Researcher: The target is a DUF4384 domain-containing protein from Streptosporangiales: MHGNPMPDSYVYVTEEGVTRHYADGSVEALAWEDVVEVRVVTEDGADVLYILLDRDGEGCVVPRSATDATFLARLRYLPDFDLERFVVAAESAHDGVVVVWRSPDPPSTLPDLEYD

The starting minibinder is: HFDPYAAFAGMSREQRVRFVFSVEAVARAGTREAFERGVEQLHRHLGMSREALRVMLREFLRQ

In silico complex, binder last:
């Protein structure tokens, strides 16, 4: 027996990165070294979403309910990660999107199309 | 007749979040090349037509 908001995907966390596996067999993958920004999305009555973004604006959307303590433990290895800022954002009672971490090396402004 | 705000509202929550950070990435880059890359990435992730996505991206980039 399942229903919304039961997760329809699994998130695996390793030292190399994050993968999200969907029921249809599709996989999203993002290496920790490629992550340039982390956001927390809150909405009243909905699961908290963690957003991991690369420099191209591609991202891995990670529902909190699909994670465990290993996800947070791994985030703490990000350079200058601020746990208190993360917790305050994740526990917000208000709807919002909070950038909780940015890479010290800002994203390139050069578009990927220049490499064609 | 295509309504970009109705289309956005009809997306799932995760799709809306994905669309928004794509808009921000395109806005940050500020190039035609980034715009077209955003259209292709969203087409692959959301399955929406490229024409609908161009309309949506243009509208949300004006914000």

Modeller: The structures and the effects of each mutation are computed, not measured.

Researcher: Binder R13 sits in helix 2, with no reliable contacts because the starting design's placement is uncertain. Is R13F a predicted upgrade?

Modeller: Yes, an upgrade, and it becomes the reference. F13 rests against target V41, T42, E43, A46 and L49. An aromatic ring probably suits this largely nonpolar patch better than a charged side chain.

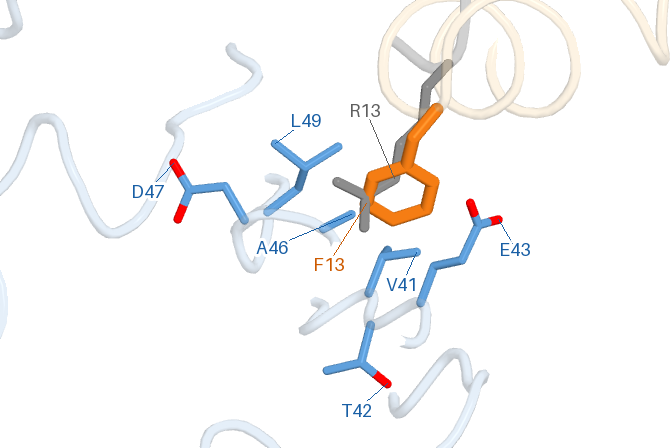
R13F, with the old side chain gray, the new one orange, and target residues including V41, A46 and L49 blue. In every panel, a dashed line is a polar contact in that particular model; the text counts only contacts that most of the models share.

Researcher: Binder R18, in helix 2, touches target M6 and V61, hydrogen-bonds to Y22 and forms a salt bridge with E28, but lies near positive R20. What is the expected affinity change for R18H?

Modeller: A decrease. The binder no longer has a dependable placement. Histidine, shorter and mostly neutral, probably cannot maintain arginine's polar links.

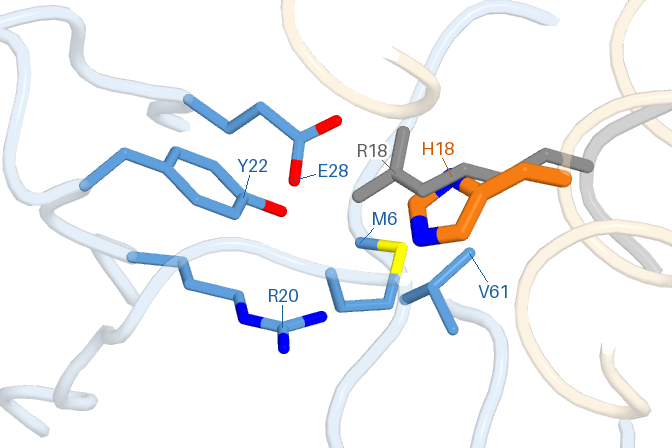
R18H beside target R20, Y22 and E28.

Researcher: Binder R16, also in helix 2, forms a salt bridge with target E43. Choose one predicted label for R16S: beneficial, detrimental, or neutral.

Modeller: Strongly detrimental. No convincing complex emerges, which suggests that the charge pair matters and small, neutral serine cannot replace it.

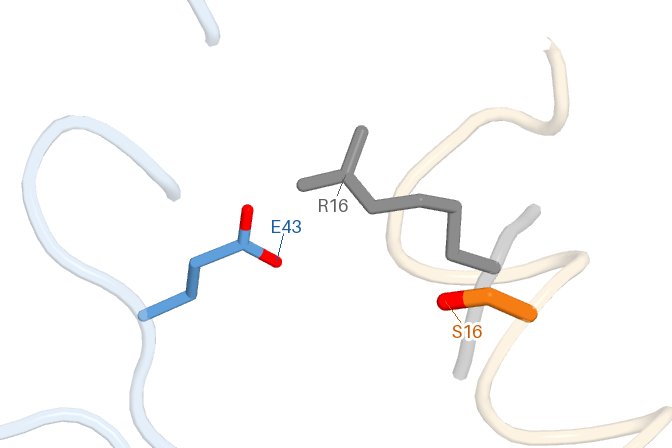
R16S beside target E43.

Researcher: Further along helix 2, binder E24 pairs with target R39. Is E24G an upgrade?

Modeller: No, a predicted downgrade, with the binding arrangement left uncertain. Glycine removes the salt bridge and may also loosen the helix.

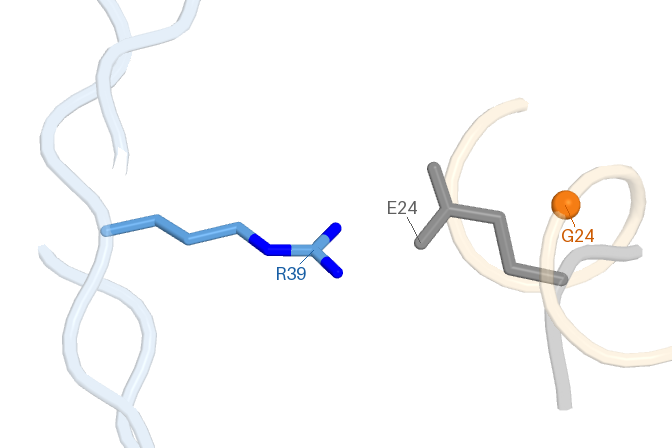
E24G beside target R39.

Researcher: Binder R28, in helix 2, puts a positive charge near that same target arginine. What affinity change is expected for R28E?

Modeller: A decrease, and the binder cannot be placed reliably. Reversing the charge might seem to turn repulsion into attraction, so this contact does not explain the result.

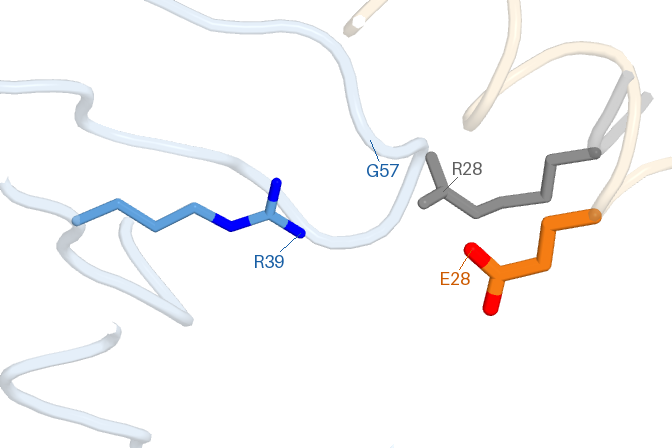
R28E with target R39 and G57.

Researcher: Binder E14, in helix 2, lies against target M6, L49 and V61 and forms a salt bridge with R20. Is E14R predicted to be beneficial, detrimental, or neutral?

Modeller: Detrimental by a wide margin, with no trustworthy pose. Arginine would face target R20, probably replacing attraction with repulsion.

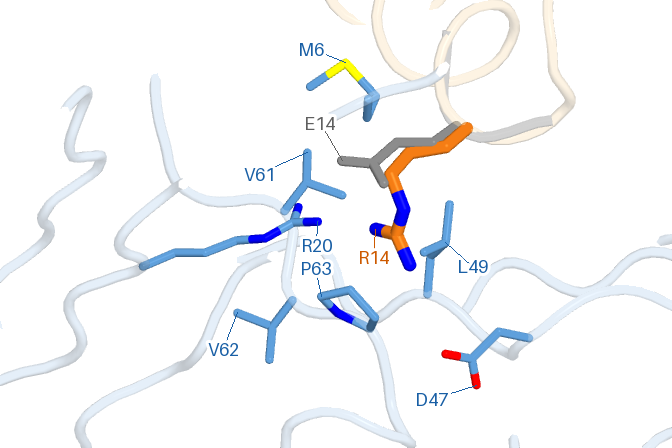
E14R laid onto the reference's pose, near target M6, R20, L49 and V61.

Researcher: In helix 3, binder H45 leans on target E28. Is H45R an upgrade?

Modeller: Yes, a predicted upgrade, so the reference now carries R13F and H45R. R45 forms a salt bridge with target E28, hydrogen-bonds to S26 and lies against Y22. Its greater reach and positive charge likely make these links possible.

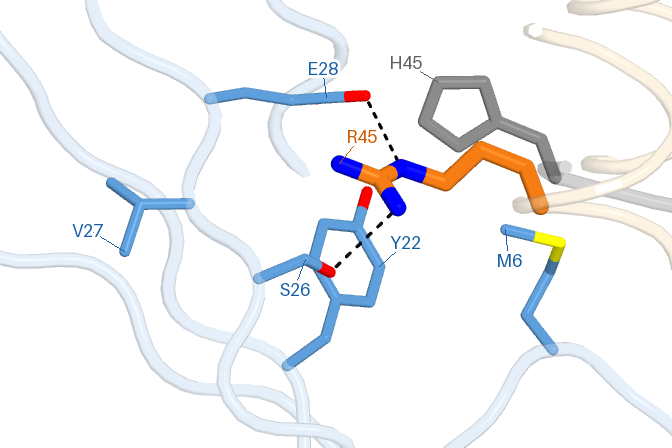
H45R among target Y22, S26 and E28.

Researcher: With binder R45 engaging target Y22, S26 and E28, what is the expected affinity change for R45Y?

Modeller: A large decrease. Y45 contacts target M6, Y22 and E28 and hydrogen-bonds to E28, but the salt bridge and the S26 bond are gone. Aromatic packing seems a poor substitute for them.

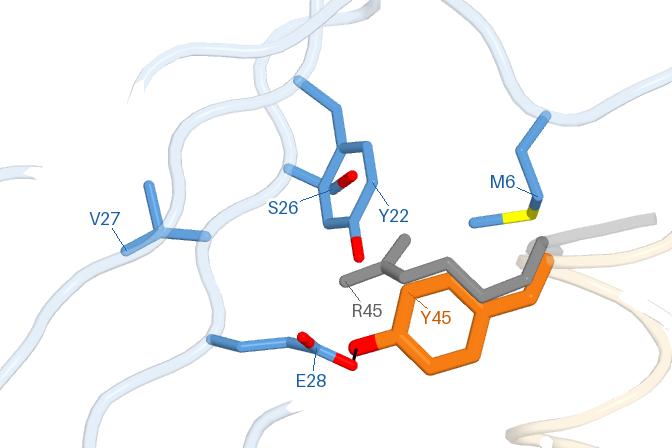
R45Y among target M6, Y22, S26 and E28.

Researcher: Back at binder E24 and its salt bridge to target R39, is E24Q an upgrade?

Modeller: No, it is modelled as a downgrade. Q24 only grazes R39, and binder F21 loses contact with target L53. Glutamine keeps roughly the same size, so this result and E24G together point to the negative charge as the useful feature.

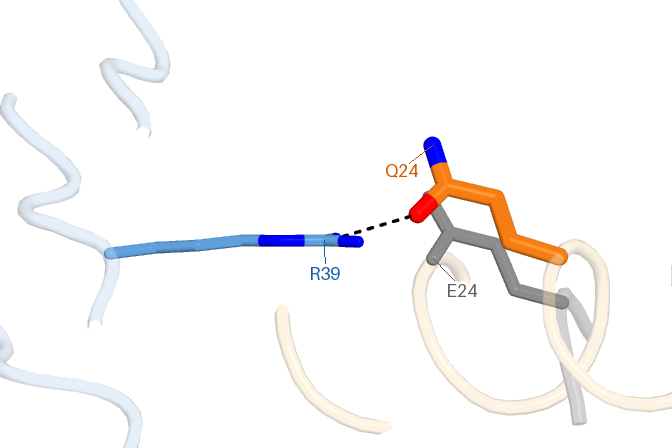
E24Q beside target R39.

Researcher: Binder L46, in helix 3, makes only faint contact with target M6. Which predicted label fits L46Y: beneficial, detrimental, or neutral?

Modeller: Strongly detrimental, and the complex becomes uncertain. That faint contact cannot account for so much. The bulkier ring might disturb the binder's own packing, but that is a guess.

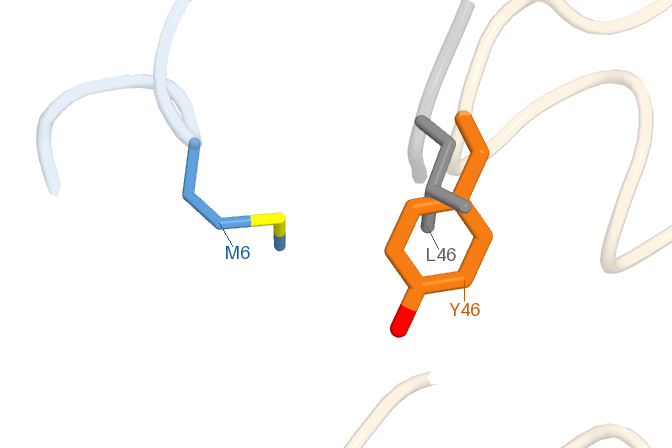
L46Y laid onto the reference's pose, near target M6.

Researcher: Binder A25, in helix 2, just brushes target G57. How is affinity expected to change with A25L?

Modeller: Hardly at all, so the reference keeps alanine. Leucine sits more fully against G57, but covering more of this target loop apparently adds little.

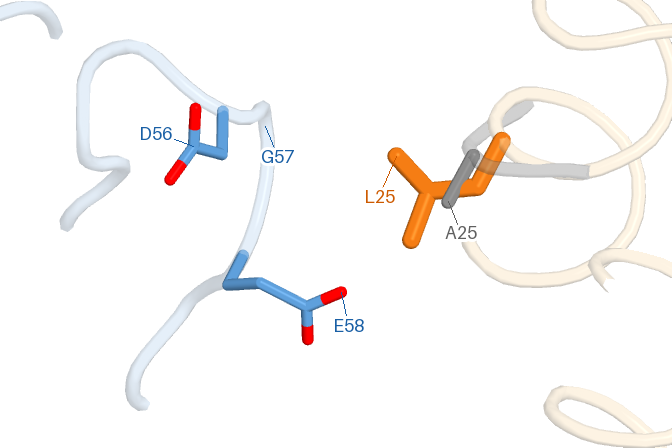
A25L beside target D56, G57 and E58.

Researcher: Binder F13 covers target V41, T42, E43, A46 and L49. Is F13Y an upgrade?

Modeller: No, a computed downgrade. Y13 keeps E43, A46 and L49 but loses V41 and T42. Its hydroxyl may shift the ring, consistent with this patch favoring nonpolar phenylalanine over both tyrosine and arginine.

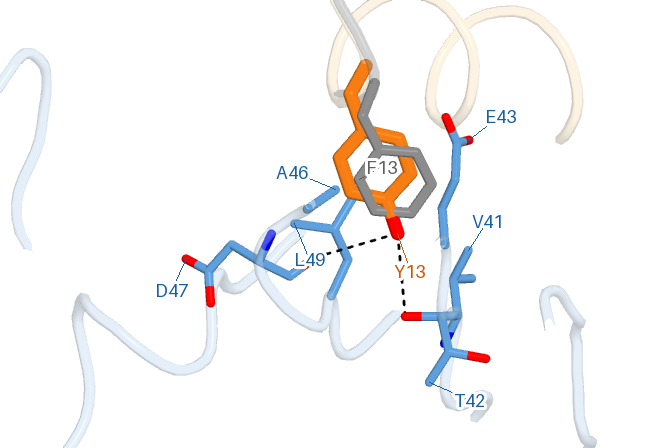
F13Y with target V41, T42, E43, A46 and L49.

Researcher: Binder E14 has both its charge partner, target R20, and nonpolar neighbors in M6, L49 and V61. Choose a predicted label for E14F: beneficial, detrimental, or neutral.

Modeller: Severely detrimental, leaving no reliable placement. Since both a positive and a hydrophobic replacement fare badly, the salt bridge is probably central, although both are also bulkier than glutamate.

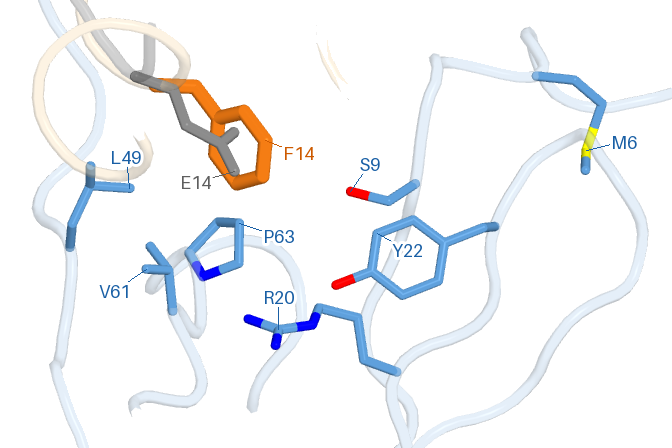
E14F near target M6, R20, L49 and V61.

Researcher: Binder R18 bonds to target Y22 and E28 while touching M6 and V61. What is the expected affinity change for R18S?

Modeller: A large decrease. S18 only skims target V61. Binder R44 gains a salt bridge to target E28, but binder F13 loses target A46 and binder R45 loses its bond to target S26. Removing the long arginine appears to unsettle the wider interface.

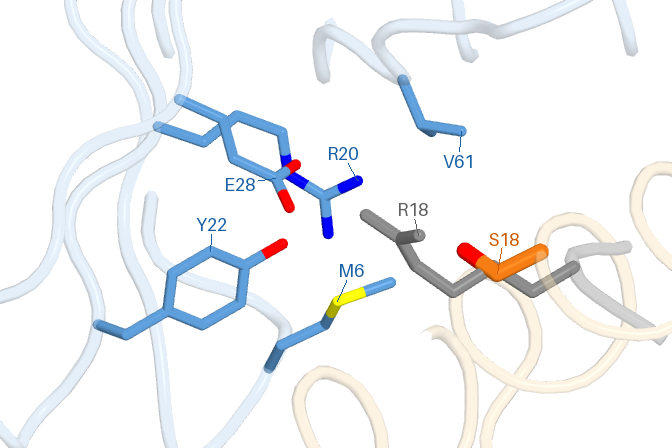
R18S with target Y22, E28 and V61.

Researcher: Given those same R18 contacts, both polar and nonpolar, is R18I predicted to be beneficial, detrimental, or neutral?

Modeller: Strongly detrimental, with the pose unresolved. Isoleucine's side chain offers neither a charge nor a hydrogen bond. Alongside histidine and serine, it suggests that this position needs arginine's reach and charged tip.

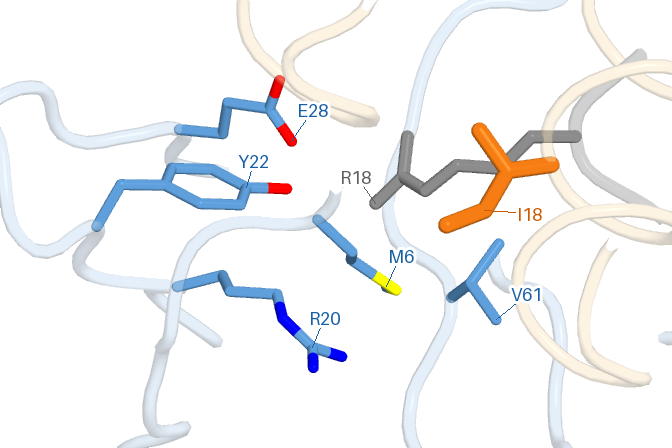
R18I with target M6, Y22, E28 and V61.

Researcher: Binder F21, in helix 2, lies across target L53, G57, E58 and G59. Is F21I an upgrade?

Modeller: Yes, a large predicted upgrade, and it joins the reference. I21 instead meets I51 on a target strand. The compact, branched side chain may fit this hydrophobic spot and let the helix seat better, though the contacts alone do not explain the size of the gain.

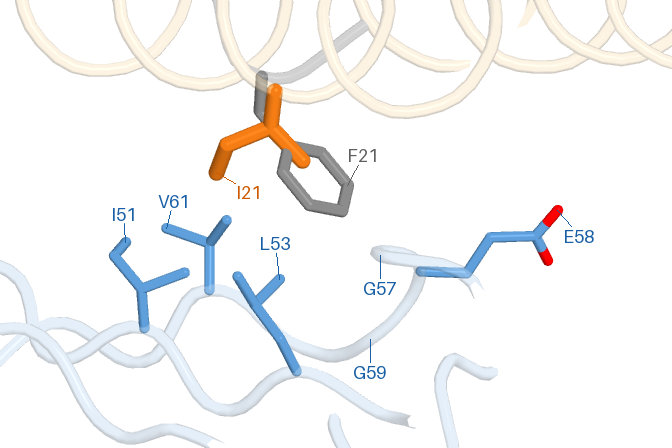
F21I among target I51, L53, G57, E58 and G59.

Researcher: Which design comes out best overall?

Modeller: The one carrying R13F, H45R and F21I, which is predicted to bind far better than the start: HFDPYAAFAGMSFEQRVRFVISVEAVARAGTREAFERGVEQLHRRLGMSREALRVMLREFLRQ

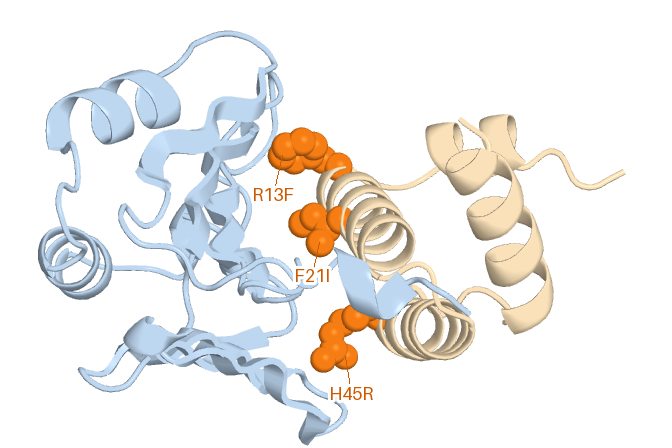
The whole final complex, with the target pale blue, the binder pale orange, and the side chains changed by R13F, F21I and H45R as orange spheres.

Researcher: What does this target want from a binder?

Modeller: The predictions favor a nonpolar stripe along binder helix 2: phenylalanine at 13 for the target patch around V41, A46 and L49, and isoleucine at 21 for target I51. Between them, binder V17 touches target L49, though no variant tests it.

Around that stripe, they favor matched charges: acidic binder E14 and E24 for target R20 and R39, binder R16 for target E43, and arginines at binder 18 and 45 for target Y22 and E28. Arginine is also preferred over glutamate at binder 28, where it hydrogen-bonds to the backbone of target D56 in the final model.

The predictions argue against removing or reversing those charges, adding a hydroxyl to binder F13, or placing large aromatic rings at binder 14, 21, 45 or 46. Extra contact alone, as with leucine at binder 25, need not bring any predicted gain.